Mutations in an antibody Fv modelled against a Thermotogae cupin

The starting design was an antibody Fv whose heavy and light chains, as modelled, closed around the C-terminal loop of a cupin type-2 domain-containing protein from Thermotogae.

Target sequence: MIISKPEKVEPIIIDDGKIEKRILIGSKDGAKNFVMRLFKLKPGANTPYHTHDWEHEIFVLKGKIQVVSKDNKTDVTAGTFIFVKPNEEHQFVNVGNEDAEFICVIPYIEGNE

Starting design: VH: QVQLQQSGAELVKPGASVKLSCKASGYTFTRGTMYWVKQRPGQGLEWIGEIFLNNGKTNFNEKFKSKATLTVDKSSSTAYMQLSSLTSEDSAVYYCTRRYRRIYWGQGTLVTVSA VL: DIQMTQSPASLSVSVGETVTITCRASENIANEIAWYQQKQGKSPQLLVYAISTLKDGVPSRFSGSGSGTQYSLKINSLQSEDFGSYYCQHFYVTPYTFGGGTKLEIK

Predicted starting complex, target first:
Amino acid sequence: MIISKPEKVEPIIIDDGKIEKRILIGSKDGAKNFVMRLFKLKPGANTPYHTHDWEHEIFVLKGKIQVVSKDNKTDVTAGTFIFVKPNEEHQFVNVGNEDAEFICVIPYIEGNE
Amino acid sequence: QVQLQQSGAELVKPGASVKLSCKASGYTFTRGTMYWVKQRPGQGLEWIGEIFLNNGKTNFNEKFKSKATLTVDKSSSTAYMQLSSLTSEDSAVYYCTRRYRRIYWGQGTLVTVSA
Amino acid sequence: DIQMTQSPASLSVSVGETVTITCRASENIANEIAWYQQKQGKSPQLLVYAISTLKDGVPSRFSGSGSGTQYSLKINSLQSEDFGSYYCQHFYVTPYTFGGGTKLEIK
């Protein structure tokens, strides 16, 4: 059993510090089904606009996130859950004036965490 | 367990086209992507592009976008790559690779373009 | 497109030595890197993914490390069966490009 806090997990620093990604639970822990990530986005930061054949299960913890898909842009705040279906184009943008945070769970995928 | 069986070696003339196949064994695969890799003799690996097994959407390395056409037949769990307007630069081993949770590689198909 | 610059292109080393192979990405790839071994005449085989996670069955003498744009594969106490070619590949955004490869010769 692992009980810990995000502060004890080393962040992956992306886009010159505009994005922090923490693998809270993943392959390093022997997890074989799911990977739990915590993202922190500075104002104006964005994830890549892309698609892949696995889903995201997301819960917004803090801040204001614009969810960008092929046909829509939707602004959401803390307490929102998001399901990105496999093969849906998606991008997340911090459109607020403070850091935004969300939990993102994906399947175990060799090559991506 | 997933196994990828690729079609046999091809000897073709310049200017022709060839269609390579990659059959996944298993009864469960409408998920993931099939991507293709080129390897010339004594050279490294080049990622050509991928096709989504569920919906047929593709992403390409721009270098290969006009060279390769990717398709999938979901009912037979078979992916195809057609290479067009063949030149000697297209002589290589071509691998298919399936990616969903785990990465699996086919055995490769040798294509020889001989003038 | 993200380029993966792999070095060295070749190495000639003796059994028992330690080898380090590096890949530099032209952009941050968020630790989404894999390493392959390819024996002559065979398909590439996954060794390491997510920087440091060994594929099941891969000997513990293999290890991966790195962050940001700099990544390494290390082989401790090299064995005769470790000769072949080694490639890195990123999985961050398409195209999922490979490093140029490292040919490892045992001598």

Residues were numbered sequentially along each chain shown, not by an antibody convention. Nothing was measured: the structures were computed, and every effect on binding was judged from a model's rating of the predicted interface.

Target E110 formed salt bridges with heavy R102 and light K55, took hydrogen bonds from the backbones of heavy R101 and I103, and lay against light L46 and Y49. Target N112 was hydrogen bonded by heavy R99, light E32 and the backbone of light F91. On one flank, heavy CDR1 and CDR2 met the loop around target D53. On the other, light CDR1 rested along the target strand from I12 to I14. Each subsequent design was made from, and compared with, the best so far, termed the incumbent.

1. Heavy R102G with light E32D lowered predicted affinity. Heavy R102 had formed a salt bridge with target E110, while light E32 had paired with target K21 and hydrogen bonded to target N112. The mutant could not be placed reliably, so its contacts were unknown. Glycine removed one charge and aspartate shortened the reach of the other, and either might have accounted for the decline.

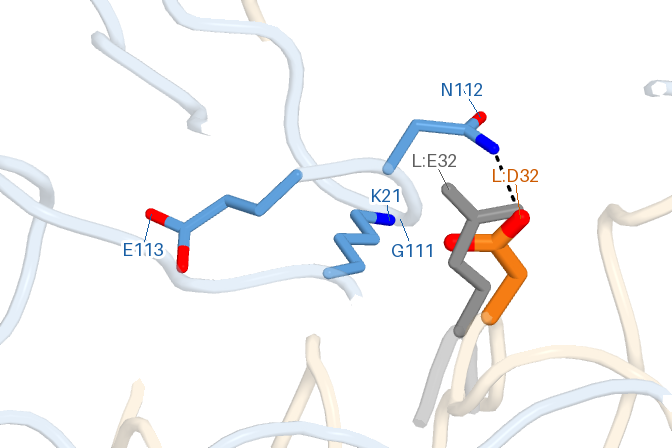
Light E32D beside target K21, N112 and E113, with the old side chain in gray, the new one in orange and target residues in blue. Dashes in these pictures mark polar contacts in a single prediction; the description keeps to bonds found in a majority of the models.

2. With heavy R101H and heavy I103L, predicted affinity was lower than the incumbent's. Both original residues had bonded to target E110 through their backbones, and heavy I103 had also packed against it. No dependable model of the new complex emerged. Since histidine and leucine retain those backbone groups, an altered CDR3 shape or poorer side-chain fit was a plausible cause.

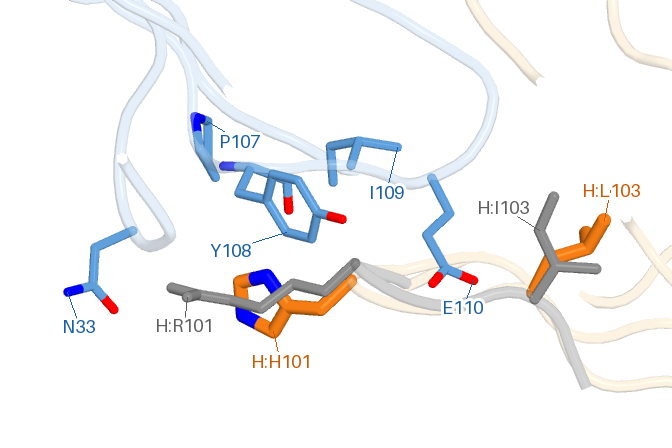
Heavy R101H and I103L with target N33 and P107 to E110.

3. Combining heavy R31Y and heavy I103V gave a much lower predicted affinity. Heavy R31 had held target D53 by a salt bridge and a hydrogen bond to its backbone, and heavy I103 had leaned on target E110. Tyrosine lacked the charge and valine offered less packing surface, but the binding mode was uncertain and their effects could not be separated.

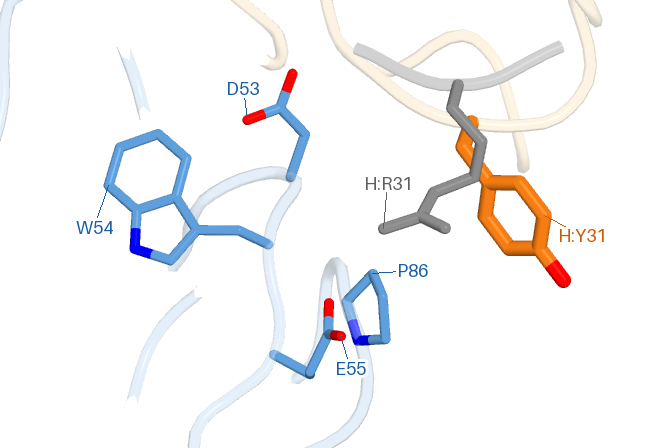
Heavy R31Y near target D53, W54, E55 and P86.

4. Heavy Y100G and light Y49L left predicted affinity about the same, and the starting design remained the incumbent. Heavy Y100 had only grazed target D53, whereas the glycine made a backbone hydrogen bond with target E110. Heavy R101 gave up its equivalent bond and reached target N33. Leucine at light 49 kept the packing on target E110 but lost the tyrosine's contacts with target Y108. The heavy R31 salt bridge and light E32 packing on target N112 also disappeared, so gains and losses may have cancelled.

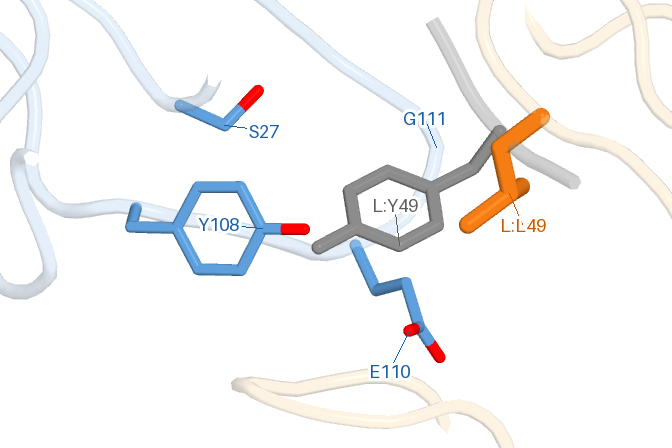
Light Y49L among target S27, Y108, E110 and G111.

5. The single mutation light A50N raised predicted affinity, and this design became the incumbent. Alanine had simply rested against target E113. Asparagine packed against target G111 and E113 and hydrogen bonded to the backbone of target I109, G111 and N112. Elsewhere, heavy R101 met target P107 and light E32 bonded to the backbone of target E113, while heavy R99 left target W54. The amide probably helped by satisfying polar groups along the loop, which a methyl group could not do.

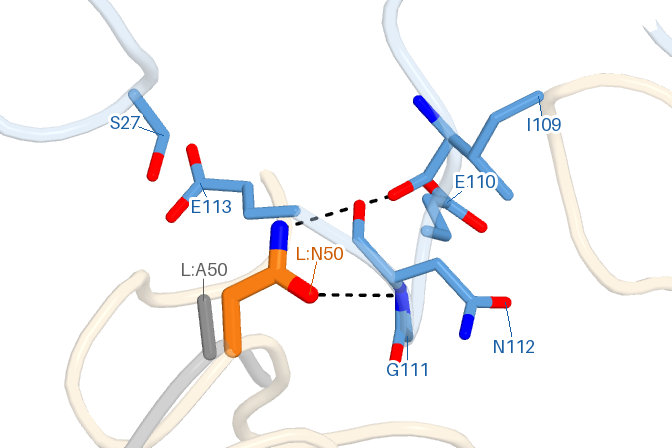
Light A50N with target S27 and I109 to E113.

6. Heavy N54Q plus heavy N55R made no clear difference to predicted affinity, and neither was kept. Both asparagines had been at the limit of contact with target N87. The longer glutamine formed a hydrogen bond to it, while arginine stayed marginal. A bond at this edge of the interface may have offered little advantage over bonding to water.

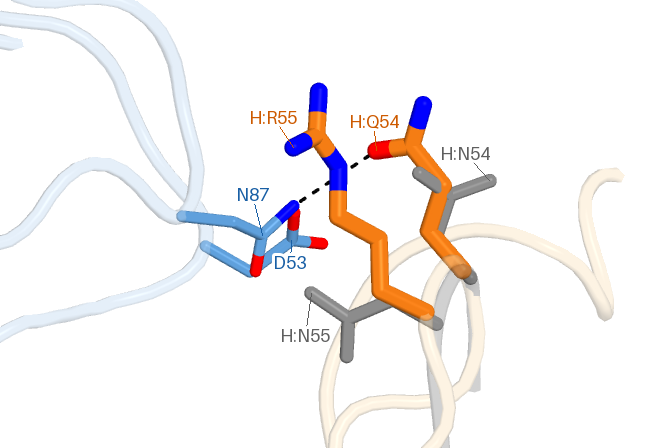
Heavy N54Q and N55R near target D53 and N87.

7. When light K55Y was paired with light F91Y, predicted affinity fell sharply. Light K55 had supplied a salt bridge to target E110, and light F91 had packed against target G111 while its backbone bonded to target N112. The new interface could not be modelled with confidence. Loss of the positive charge and a poorly accommodated hydroxyl at light 91 were both possible explanations.

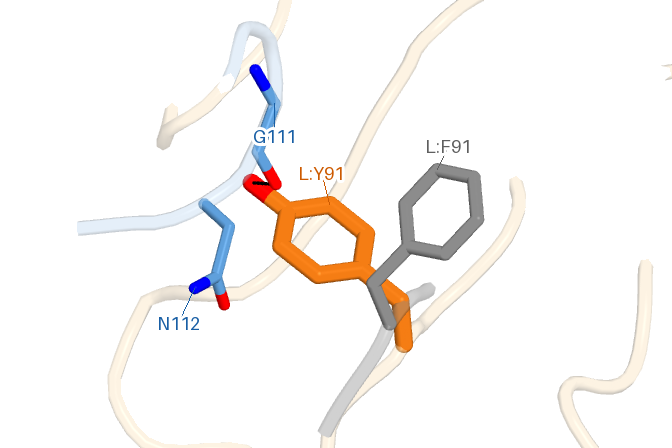
Light F91Y next to target G111 and N112.

8. Heavy F52N alone left predicted affinity essentially unchanged and was not adopted. The phenylalanine ring had covered target T51, H52 and D53, whereas asparagine hydrogen bonded to target N87. Heavy R99 also lost a bond to the backbone of target E110. The aromatic packing thus appeared replaceable by a small polar contact.

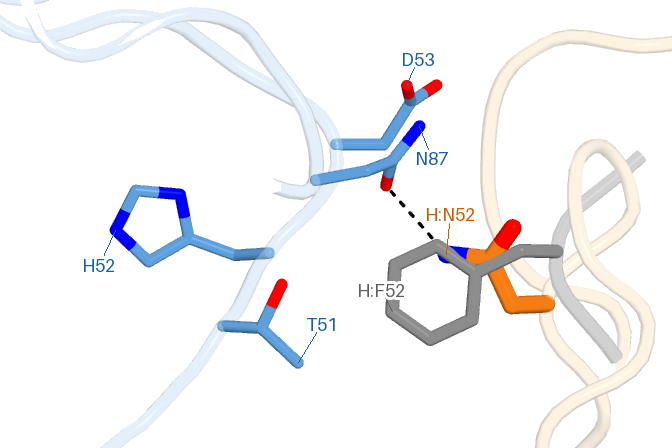
Heavy F52N with target T51, H52, D53 and N87.

9. The design carrying heavy R31K roughly matched the incumbent in predicted affinity and did not displace it. Arginine had packed against target D53 and formed a salt bridge with it, but lysine, despite the same charge, scarcely reached it. That ion pair therefore seemed to contribute little.

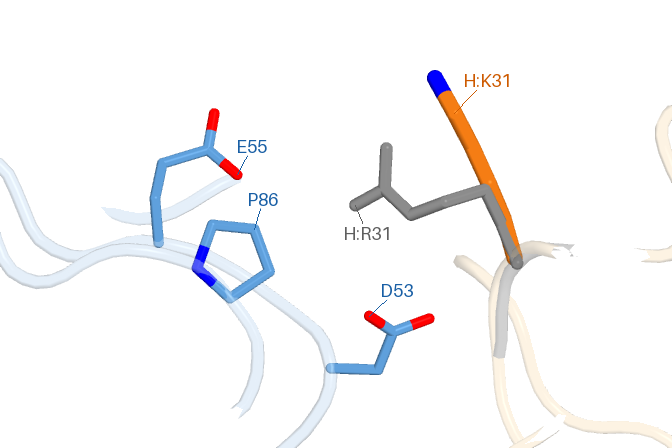
Heavy R31K near target D53, E55 and P86.

10. Heavy F52N together with light Y49F gave higher predicted affinity, and both were carried forward. Heavy N52 again exchanged ring packing for a bond to target N87. Light F49 still packed against target Y108 and E110 but lacked the hydrogen bond to the former. Its neighbour, light N50, gained bonds to target S27 and E113, and light D56 paired with target K32. The heavy R31 salt bridge was lost, as were the bonds from light N50 and E32 to the backbone of target I109 and E113, respectively. Because heavy F52N alone had been neutral, the gain pointed to light Y49F, by itself or in combination. Removing the hydroxyl perhaps let light N50 settle more favorably.

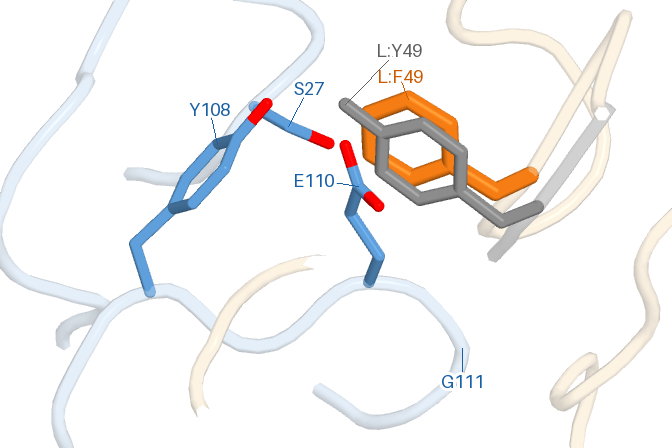
Light Y49F among target S27, Y108, E110 and G111.

11. For heavy G32D with light N31F, predicted affinity was far lower than the new incumbent's. Heavy D32 kept the backbone bond to target D53 but put one negative charge beside another. Light F31 packed against target I12, as asparagine had. Heavy Y100 and R101 gained contacts, yet heavy R99 lost its bonds to target E110 and N112, and light F91 its bond to target N112. Charge repulsion was a likely contributor, although neither mutation was tested alone.

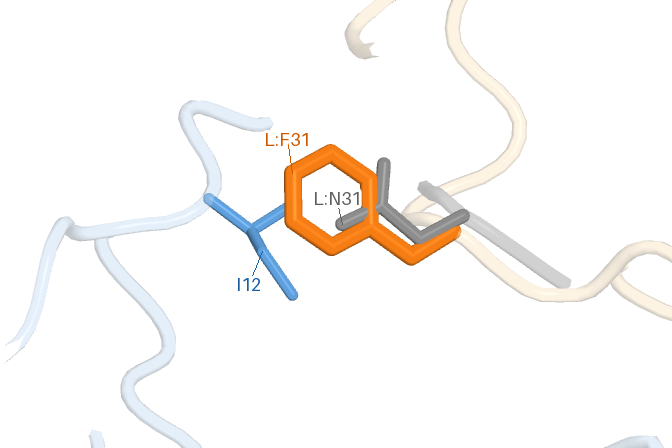
Light N31F beside target I12.

12. Light N28S and light K55Y brought a large drop in predicted affinity. Serine lost the asparagine's hydrogen bond to the backbone of target I13 and only brushed that strand. Tyrosine at light 55 still lay against target E110 but could not replace the salt bridge. Light L46 also lost contact with target E110, and light N50 its bond to target S27. As in design 7, the result was consistent with a need for positive charge at light 55.

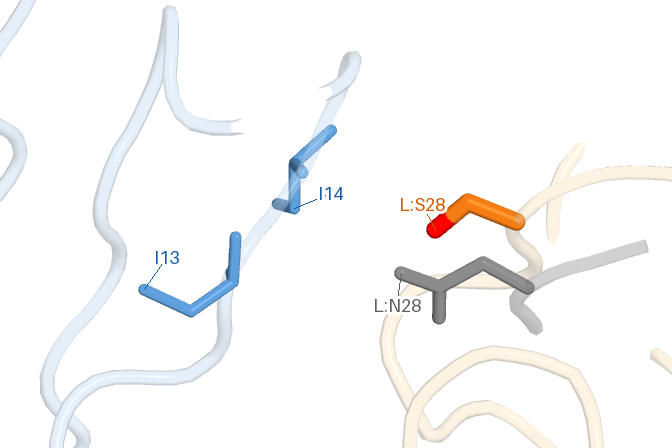
Light N28S alongside target I13 and I14.

13. Introducing light F49K and light F91V lowered predicted affinity greatly. Light F49 had rested on target Y108 and E110, and light F91 on target G111. The mutant yielded no trustworthy arrangement on the target. Valine may have underfilled its site, or lysine may have been costly to bury, but the pair did not distinguish these possibilities.

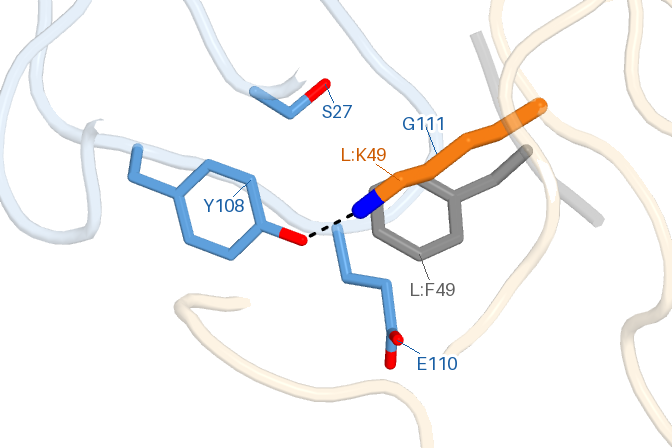
Light F49K among target S27, Y108, E110 and G111.

14. Heavy N54H with light N28D came out lower in predicted affinity. Heavy 54 hardly contacted target N87 before or after. Aspartate at light 28 lost the bond to the backbone of target I13, possibly because a carboxylate cannot donate a hydrogen bond as an amide can. This was the clearest structural loss, and the return of the salt bridge between heavy R31 and target D53 apparently did not compensate.

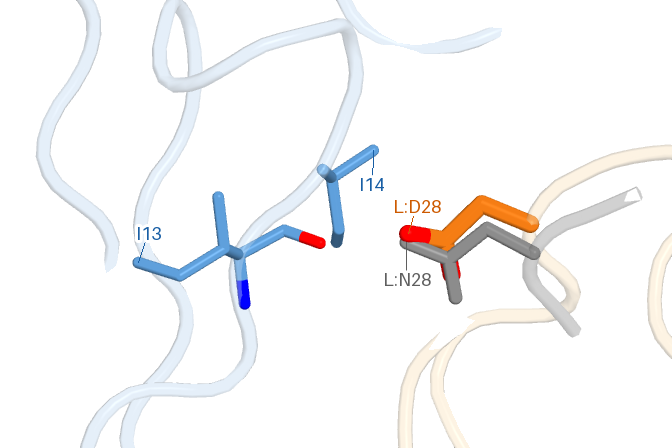
Light N28D alongside target I13 and I14.

15. After light D56E and light F91Y were introduced, predicted affinity was much lower. Light D56 had paired with target K32, and light F91 had engaged target G111 and N112. The resulting model was too uncertain to show what replaced these contacts. Glutamate preserved the charge, and light 91 had also been mutated in designs 7 and 13, so suspicion fell mainly on that position.

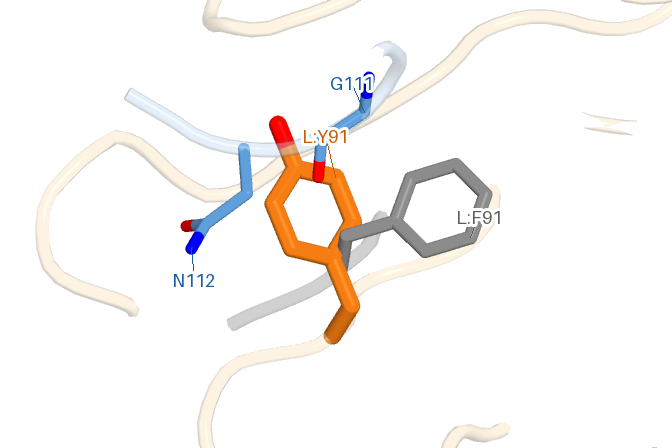
Light F91Y next to target G111 and N112.

16. Light F49A combined with light N50H increased predicted affinity, giving a new incumbent. Alanine surrendered the ring's packing on target Y108 and E110. Histidine kept bonds to target S27 and the backbone of target G111 and N112, and exchanged the bond to target E113 for one to the backbone of target I109. Its packing widened to include target Y108 and N112, and heavy R102 gained a bond to the backbone of target K32. Shrinking light 49 may have made room for a ring at light 50 that could both pack and hydrogen bond, though only the pair could be credited.

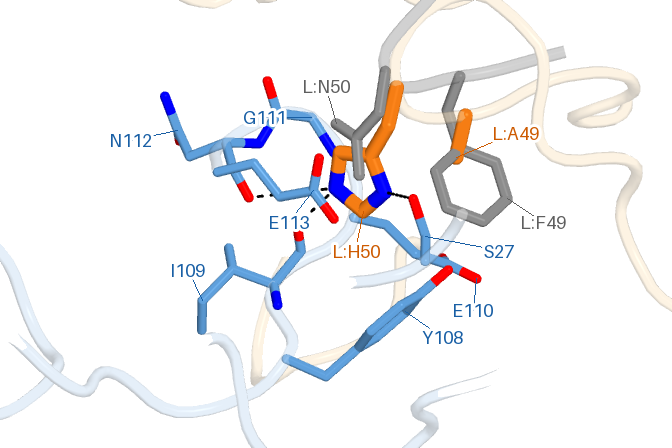
Light N50H and F49A with target S27 and Y108 to E113.

17. Heavy T28S had no appreciable effect on predicted affinity, and the incumbent was retained. Neither threonine nor serine made a persistent contact with the target, which fitted the indifference to losing a methyl group.

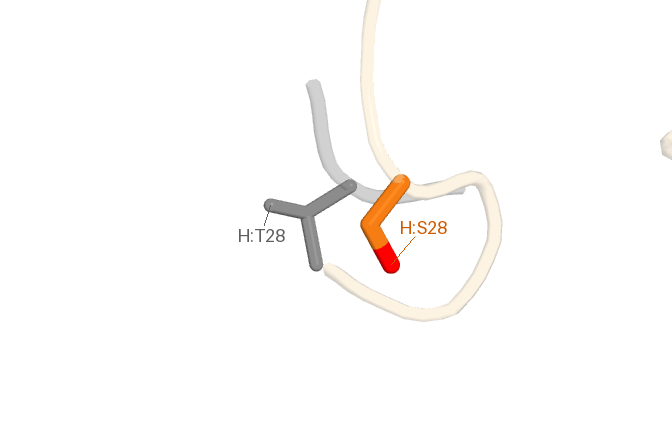
Heavy T28S, with no target residue close enough to be drawn.

Design 16 was the best overall, with a confidently modelled interface and far higher predicted affinity than the starting design. Its net mutations were heavy F52N, light Y49A and light A50H.

Final design: VH: QVQLQQSGAELVKPGASVKLSCKASGYTFTRGTMYWVKQRPGQGLEWIGEINLNNGKTNFNEKFKSKATLTVDKSSSTAYMQLSSLTSEDSAVYYCTRRYRRIYWGQGTLVTVSA VL: DIQMTQSPASLSVSVGETVTITCRASENIANEIAWYQQKQGKSPQLLVAHISTLKDGVPSRFSGSGSGTQYSLKINSLQSEDFGSYYCQHFYVTPYTFGGGTKLEIK

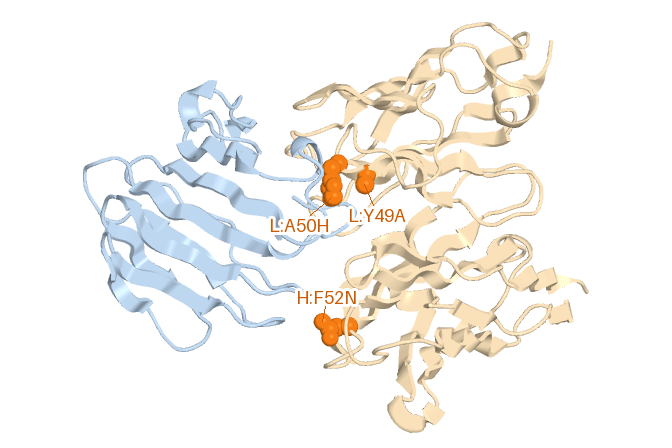
The whole final complex, with the target in pale blue, the binder in pale orange and side chains that differ from the start as orange spheres.

Overall, the predictions favored a binder that enclosed target Y108 to E113. At light 50 they favored a side chain able to hydrogen bond to that loop's backbone: asparagine or, better, histidine with alanine at light 49, where neither hydroxyl nor ring was essential. They favored surrounding target E110 with the positive charges of heavy R102 and light K55 and the backbones of heavy R101 and I103. The preferred designs also kept heavy R99 at target N112, acidic light E32 at target K21, phenylalanine at light 91 against target G111, and an amide at light 28 for the backbone of target I13. Heavy 28, 31, 52, 54 and 55 each tolerated at least one substitution. The predictions disfavored removing the charges around target E110, replacing light F91 or N28, and placing an acid beside target D53, although each of these cautions rested on paired mutations.